Design review of a minibinder against a DUF551 domain-containing protein

The starting design is an 88-residue helical minibinder that rests its first two helices against a DUF551 domain-containing protein, mostly on the target's loops.

Target sequence: MDDNGNQWVNVEHRLPESKEGMWSKEVIALTDTGDVFKLSCMGSYWQRTKAFIDSGASKVTHWMPLNYPDD

Starting design: LSALKRAVLKRILSLLRSLDSYYDILKKEKSKKAIRIKKIITITIIKLHEKAGELPFMSDKEAASLLEKDNIEEIVREVSAYVKKVQQ

Modelled complex:
């Protein structure tokens, strides 16, 4: 099984691509509490869903692309 | 984005950063009012996310009044006042 797409990207090194004024494609985001959510970002601002807020997380630390098996 | 929409988006993101900060200040507060204010912050954050996502697809006229709808600026002012009181 190929796990090449399962490496965490540090938000300080690189953010998901987004056009100015638009949310990025949804990604797998790891938070400072160790929780994982599907989130988008707009520039450097990360979406804060109700689930994110209720988890007590303060920030996203890493992210990973949502890559589906059939391309 | 038009210059007007860029200004509105800048304001939305500024309000979101403020609301994030206000929530963090109130995070450990257990009073009934603090709990209610935290719920209001959460709802307002969600509304602002929706407004930010809609902004590229609306007219400049609609964008100009975007934050006046739902009394967003007033709500944030009231939350700010409460947070200042808590910090004193």
């Amino acid at each position: 099984m190929d796990d090449n797409g399962n490496q965490w990207v540090n938000v300080e090194h690189r953010l998901p691509e987004s056009k100015e004024g638009m949310w990025s494609k949804e990604v797998i985001a790891l938070t400072d509490t160790g929780d994982v959510f599907k989130l988008s970002c707009m520039g450097s601002y990360w979406q804060r869903t109700k689930a994110f807020i209720d988890s007590g997380a303060s920030k996203v630390t890493h992210w990973m692309p949502l890559n589906y098996p059939d391309d | 984005l038009s210059a007007l929409k860029r200004a509105v988006l800048k304001r939305i993101l500024s309000l979101l950063r403020s609301l994030d900060s206000y929530y963090d200040i109130l995070k450990k507060e257990k009073s009934k009012k603090a709990i209610r204010i935290k719920k209001i912050i959460t709802i307002t954050i969600i509304k602002l996310h929706e407004k930010a996502g809609e902004l590229p697809f609306m007219s400049d006229k609609e964008a100009a009044s975007l934050l006046e709808k739902d009394n967003i600026e007033e709500i944030v002012r009231e939350v700010s006042a409460y947070v200042k009181k808590v910090q004193q």

Along binder helix 1, Arg6 forms a salt bridge with target Glu20, Leu9 lies against target Met42, and Leu13 and Leu16 meet target Tyr45. Further on, binder Asp20 pairs with target Arg48, Tyr23 touches target Ile53, and Lys27 hydrogen-bonds to target Ser58 and the backbone of Gly56. From helix 2, Thr42 and Ile45 also contact target Ile53, and Ala52 meets target Met42. Binder His49 nestles among target Trp23, Tyr45, Gln47 and Arg48, with a hydrogen bond to the tyrosine.

All structures and effects on binding described here are computed, and none is measured. Each candidate is a mutation of the parent, the best design up to that point.

The interaction between the target and the K27M variant is predicted to suffer. Binder Lys27, on helix 1, donates hydrogen bonds to target Gly56 and Ser58, and the variant has no reliable pose. Methionine offers similar length without the amino group, so the polar tip probably matters.

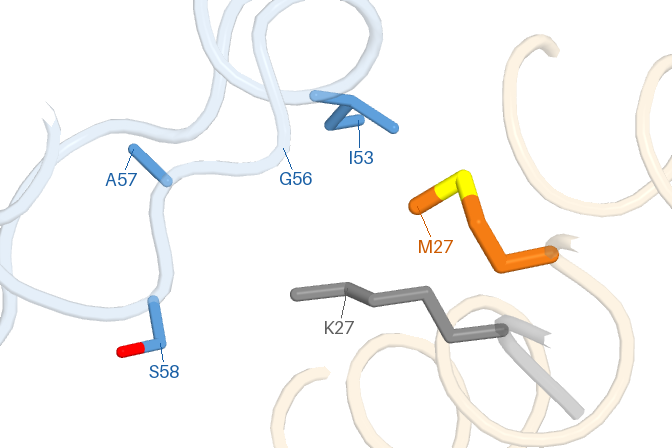
K27M near target Ile53, Gly56, Ala57 and Ser58, with the old side chain in gray, the new one in orange and target residues in blue. Only one of the repeated predictions is pictured each time, with dashes for its possible hydrogen bonds; the text follows the consensus of the predictions, so the two can differ.

For the S65K variant, we'd expect binding to be stronger than the parent's. Neither serine nor lysine at this helix 3 position keeps a steady contact with the target, so the interface does not explain the gain. Lysine's greater helix propensity may help. S65K is carried forward.

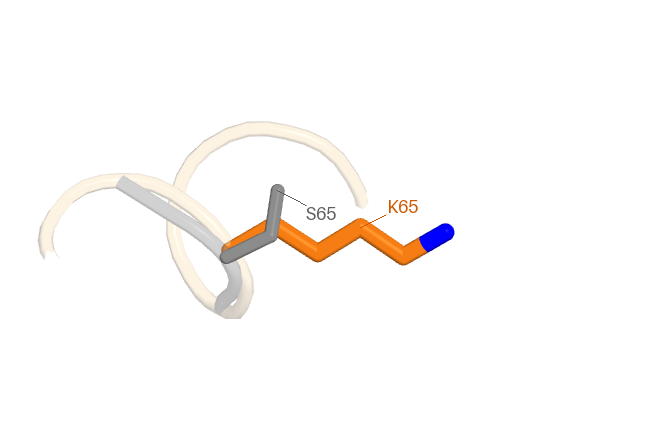
S65K, with no target residue close enough to draw.

Against the parent, the A52K variant loses heavily on predicted affinity. Binder Ala52 on helix 2 sits against target Met42, and with lysine there the complex cannot be placed with confidence. A long, charged chain is likely a poor fit where a methyl group meets a nonpolar surface.

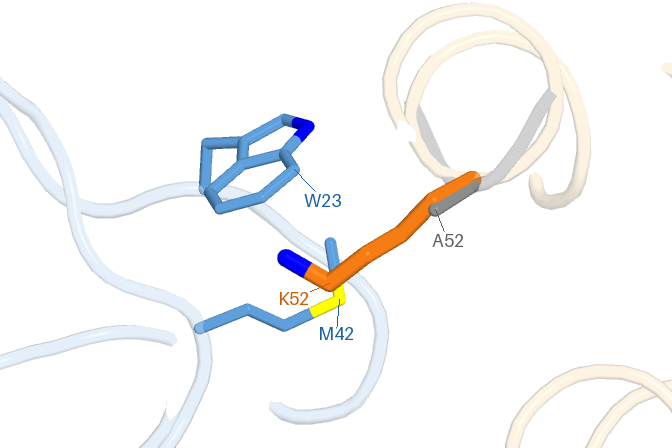
A52K laid onto the earlier design's pose, beside target Trp23 and Met42.

The modelled interaction between the target and the N71G variant weakens. Binder Asn71 lies in a loop with no lasting target contact, yet the variant's pose is uncertain. No lost contact accounts for this.

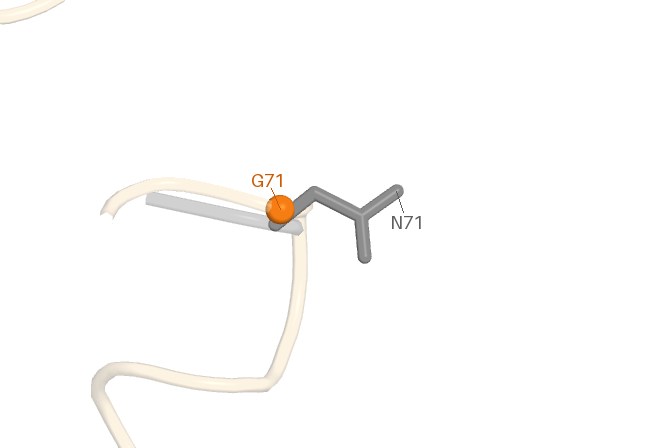
N71G, with no target residue within drawing range.

For the L9F variant, we'd expect much weaker binding than the parent's. Leu9 on binder helix 1 rests on target Met42, whereas the phenylalanine version finds no dependable binding position. Both side chains are hydrophobic, which suggests that the larger, rigid ring is the difficulty.

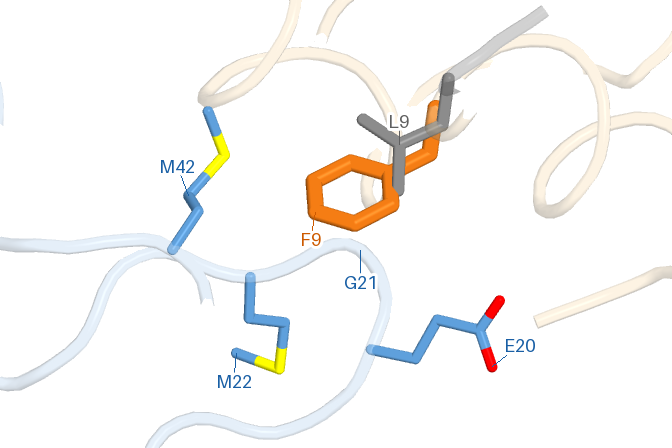
L9F among target Glu20, Gly21, Met22 and Met42.

Against the parent, the I45K variant loses by a wide margin on computed affinity. Binder Ile45, on helix 2, makes a nonpolar contact with target Ile53, and no convincing pose emerges once it is replaced. Lysine would bring a charge to that contact, probably at the cost of shedding water.

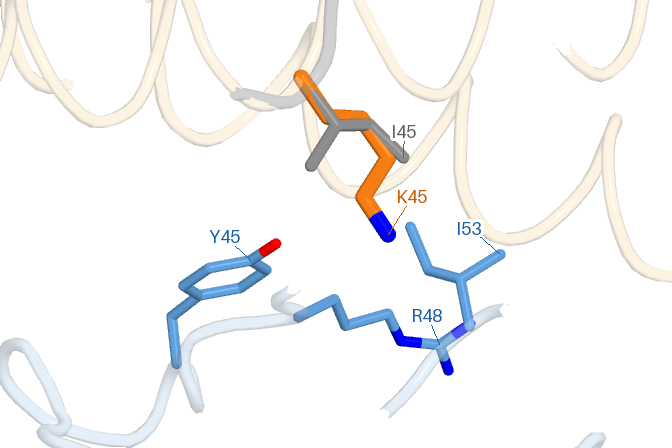
I45K laid onto the earlier design's pose, with target Tyr45, Arg48 and Ile53.

The predicted interaction between the target and the R6T variant suffers. Arg6, early in binder helix 1, lies against target Glu20 and forms a salt bridge with it. Threonine is short and neutral, so it cannot supply that pairing, which may be why the variant's placement is unsettled.

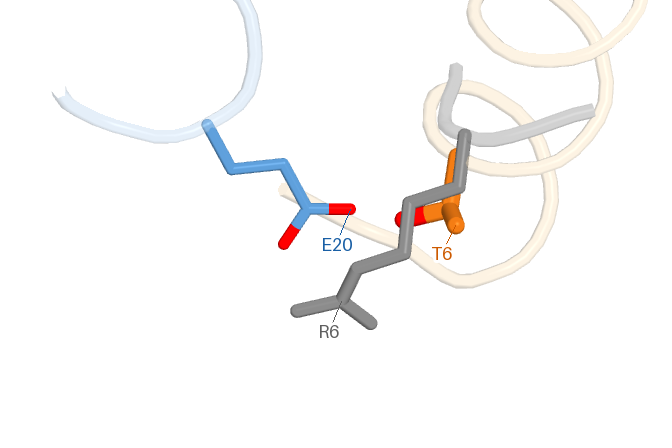
R6T beside target Glu20.

For the I46E variant, we'd expect binding to be far stronger than the parent's. Ile46 on binder helix 2 only grazes target Lys50, and the glutamate holds no steady contact. The changes appear elsewhere, around target Tyr45: binder Arg17 and Asp20 now lie against it, and Asp20 gains a hydrogen bond to it while binder His49 loses one. An acid may suit the lysine's neighborhood better than a hydrophobic group, but no salt bridge is seen, so the benefit appears indirect. I46E joins S65K in the parent.

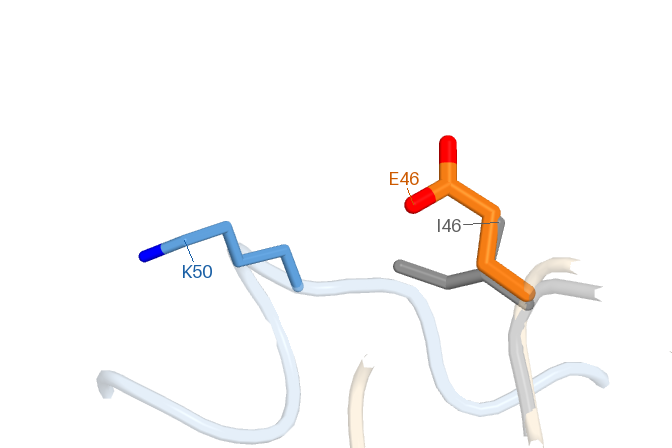
I46E near target Lys50.

Against the parent, the D24N variant loses substantially on predicted affinity. In this parent, Asp24 on helix 1 forms a salt bridge with target Arg48, while asparagine makes no stable contact. Binder Asp20 also lets go of target Tyr45. Binder His49 regains its hydrogen bond to that tyrosine and Ala52 returns to target Met42, evidently without compensating. Since the two side chains are nearly the same shape, the charge is the likely requirement.

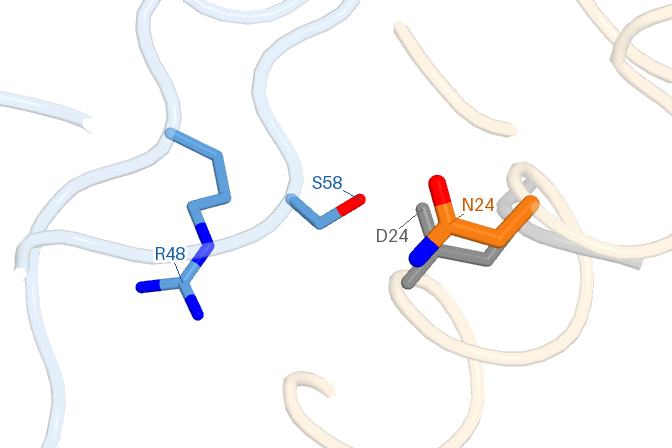
D24N with target Arg48 and Ser58.

The interaction between the target and the R6Y variant is computed to suffer badly. Tyrosine still lies against target Glu20, but the arginine's salt bridge is gone. Together with the threonine result, this suggests that binder position 6 needs positive charge and that contact alone is not enough.

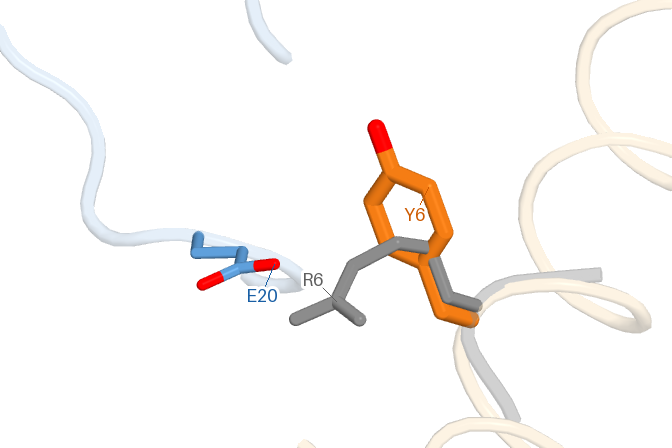
R6Y next to target Glu20.

For the L55V variant, we'd expect tighter binding than the parent's. Neither leucine nor the smaller, branched valine at this helix 2 position steadily touches the target, so the contacts leave the improvement unexplained. The parent now carries S65K+I46E+L55V.

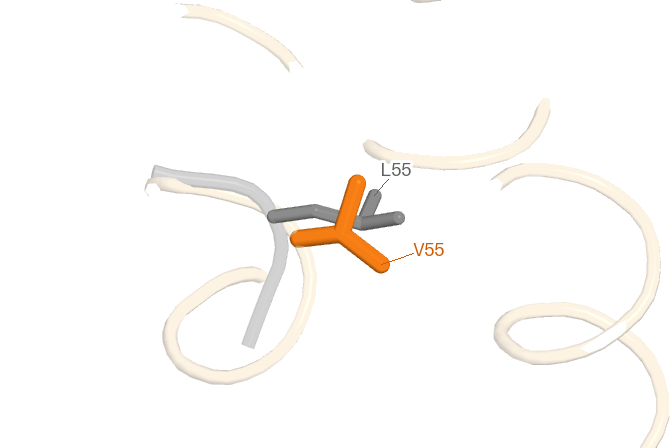
L55V, with no target residue near enough to show.

Against this parent, the N71G variant roughly ties on predicted affinity. The loop position stays clear of the target with either residue. The earlier penalty for the same mutation therefore seems to depend on the surrounding sequence or on uncertainty in the prediction. The parent keeps Asn71.

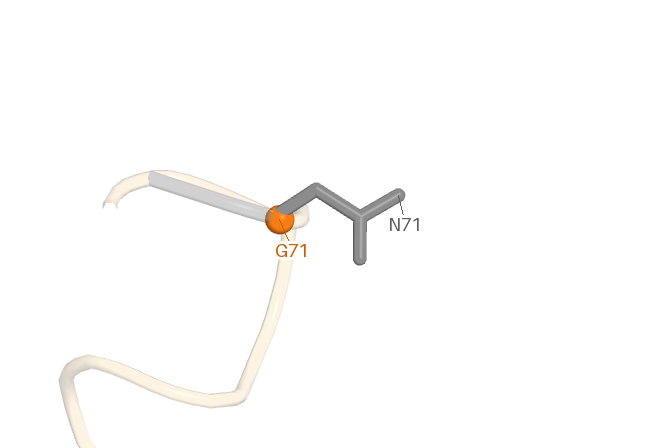
N71G, again with no target residue close enough to draw.

The modelled interaction between the target and the H49L variant deteriorates sharply. Binder His49 on helix 2 now contacts target Trp23, Gln47 and Arg48, with a hydrogen bond to Trp23 that involves backbone. The leucine variant yields no trustworthy pose. A flat, polar ring plausibly fits this mixed aromatic and polar site in a way that a branched hydrocarbon cannot.

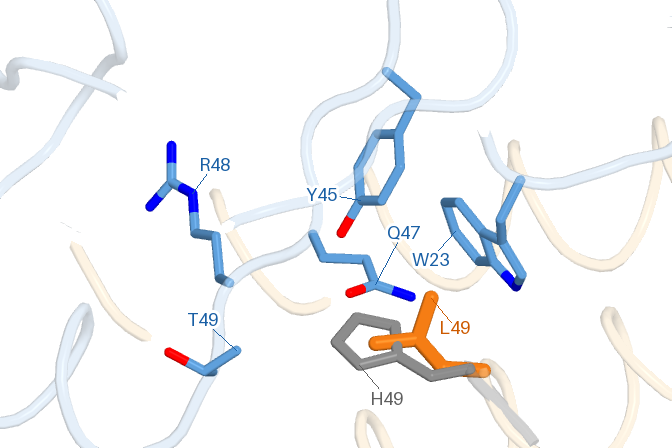
H49L laid onto the earlier design's pose, among target Trp23, Tyr45, Gln47, Arg48 and Thr49.

For the Y23Q variant, we'd expect binding to be on par with the parent's. Glutamine on helix 1 leans on target Ile53 as the tyrosine does. Binder Thr42 also picks up contact with that isoleucine, and Lys27 settles against target Gly56. The aromatic ring appears dispensable, but with no clear gain the parent retains Tyr23.

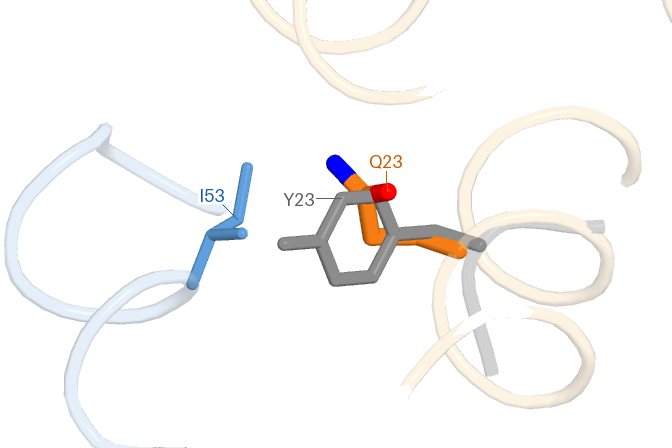
Y23Q beside target Ile53.

Against the parent, the D20E variant loses on computed affinity. Glutamate on helix 1 preserves the aspartate's contacts, including the hydrogen bond to target Tyr45 and the salt bridge with target Arg48. Elsewhere, binder His49 gains contact and a hydrogen bond with that tyrosine, but Lys27 loses its bond to target Gly56 and Ala52 leaves target Trp23. The extra methylene may shift the binder enough to disturb those more distant contacts.

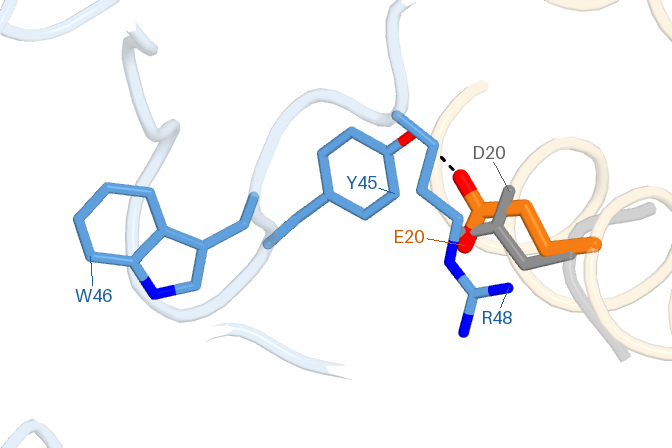
D20E with target Tyr45, Trp46 and Arg48.

The interaction between the target and the D20Y variant is predicted to suffer severely. Tyrosine removes the charge that pairs with target Arg48 and adds a large ring beside target Tyr45, and no credible pose results. With glutamate also falling short, binder position 20 seems to need both negative charge and a short reach.

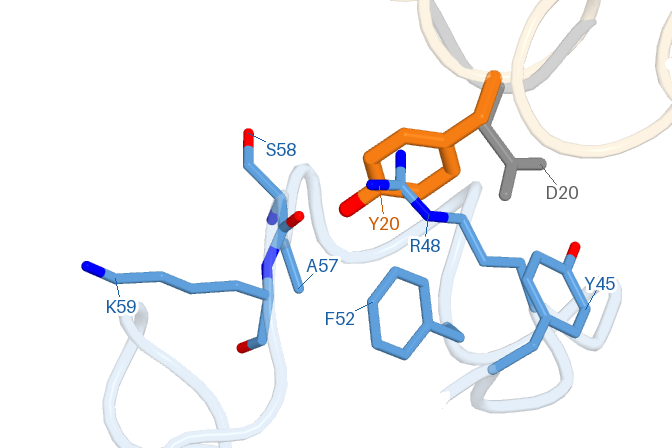
D20Y laid onto the earlier design's pose, with target Tyr45, Arg48, Phe52, Ala57, Ser58 and Lys59.

For the L13V variant, we'd expect binding to be much weaker than the parent's. Leu13 on binder helix 1 spans target Met42 and Tyr45, and the valine version does not dock reliably. Valine is shorter and less favorable in a helix, so it may fail to bridge the two.

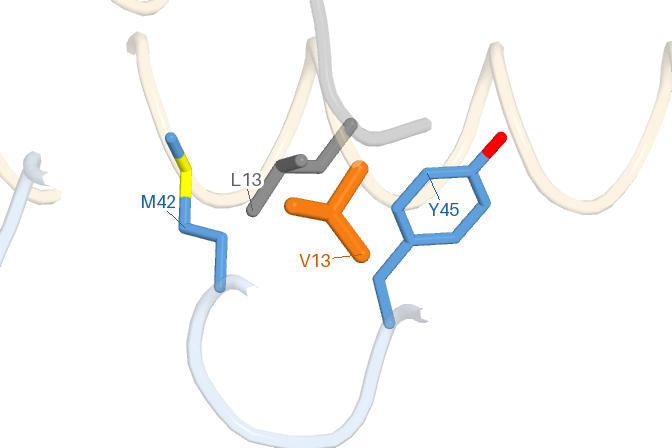
L13V near target Met42 and Tyr45.

Against the parent, the A52V variant loses on predicted affinity. Binder Ala52 touches target Trp23 in this parent, and valine keeps that contact while adding target Met42. Binder His49 also gains a hydrogen bond to target Tyr45, and binder Pro56 meets target Gly21. More contact does not help here. As with lysine, the likely reading is that a larger side chain interferes with the helix's close approach.

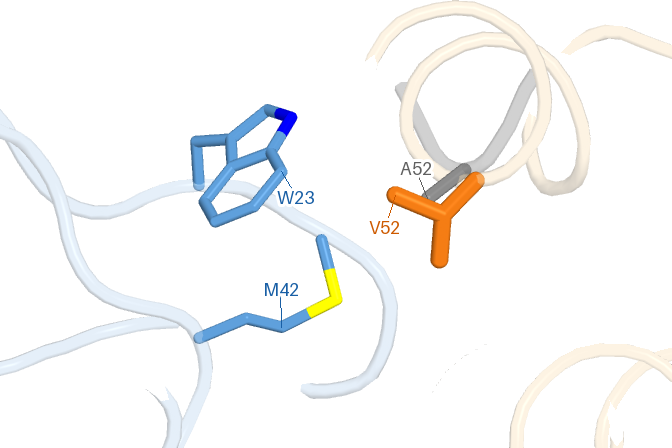
A52V beside target Trp23 and Met42.

The computed interaction between the target and the L16F variant is far poorer than with the parent. Leu16 on binder helix 1 lies against target Tyr45, and phenylalanine leaves the binding position unresolved. Although two aromatic rings can stack, the space here is probably better shaped for leucine.

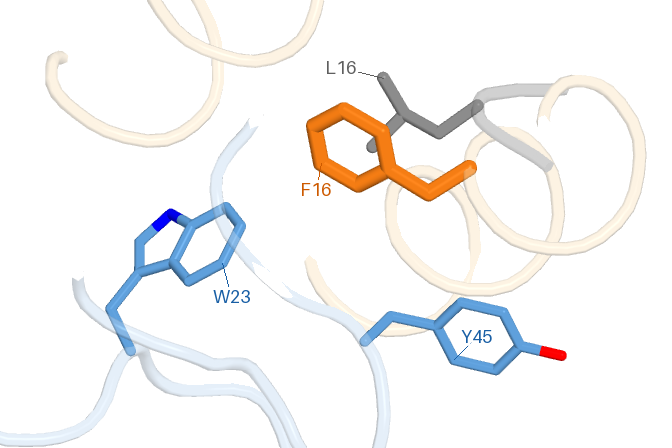
L16F near target Trp23 and Tyr45.

The best design overall is S65K+I46E+L55V, which has a confidently modelled interface and is predicted to bind far better than the starting design.

Final design: LSALKRAVLKRILSLLRSLDSYYDILKKEKSKKAIRIKKIITITIEKLHEKAGEVPFMSDKEAAKLLEKDNIEEIVREVSAYVKKVQQ

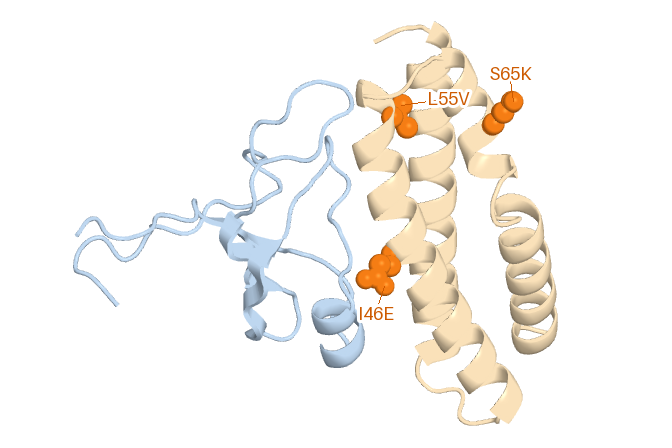
The whole final complex, with the target in pale blue, the binder in pale orange and the side chains that differ from the start as orange spheres.

None of the three retained mutations makes a steady target contact. The predictions favor Glu46 most strongly, with Lys65 and Val55 also helping, so positions outside the direct interface deserve attention. At the interface's margins, binder Leu1 touches target Glu20 and Phe57 touches target Met22, though neither position has been varied.

At the center, the predictions favor leucines along helix 1: Leu9 against target Gly21, Leu13 across target Met42 and Tyr45, and Leu16 on Tyr45. Charged residues flank them, with Arg6 for target Glu20, Asp20 and Asp24 for target Arg48, and Lys27 for the backbone of target Gly56. Binder Asp20 also hydrogen-bonds to target Tyr45. On helix 2, they favor histidine at 49 and a small alanine at 52, both against target Trp23. Binder position 23, facing target Ile53, accepts either tyrosine or glutamine.

The predictions argue against phenylalanine at binder positions 9 and 16, valine at 13, leucine at 49, and added bulk at 20 or 52. They also disfavor lysine at 45, although Ile45 has no steady target contact in the final complex, and they favor keeping the charges at 6, 20, 24 and 27.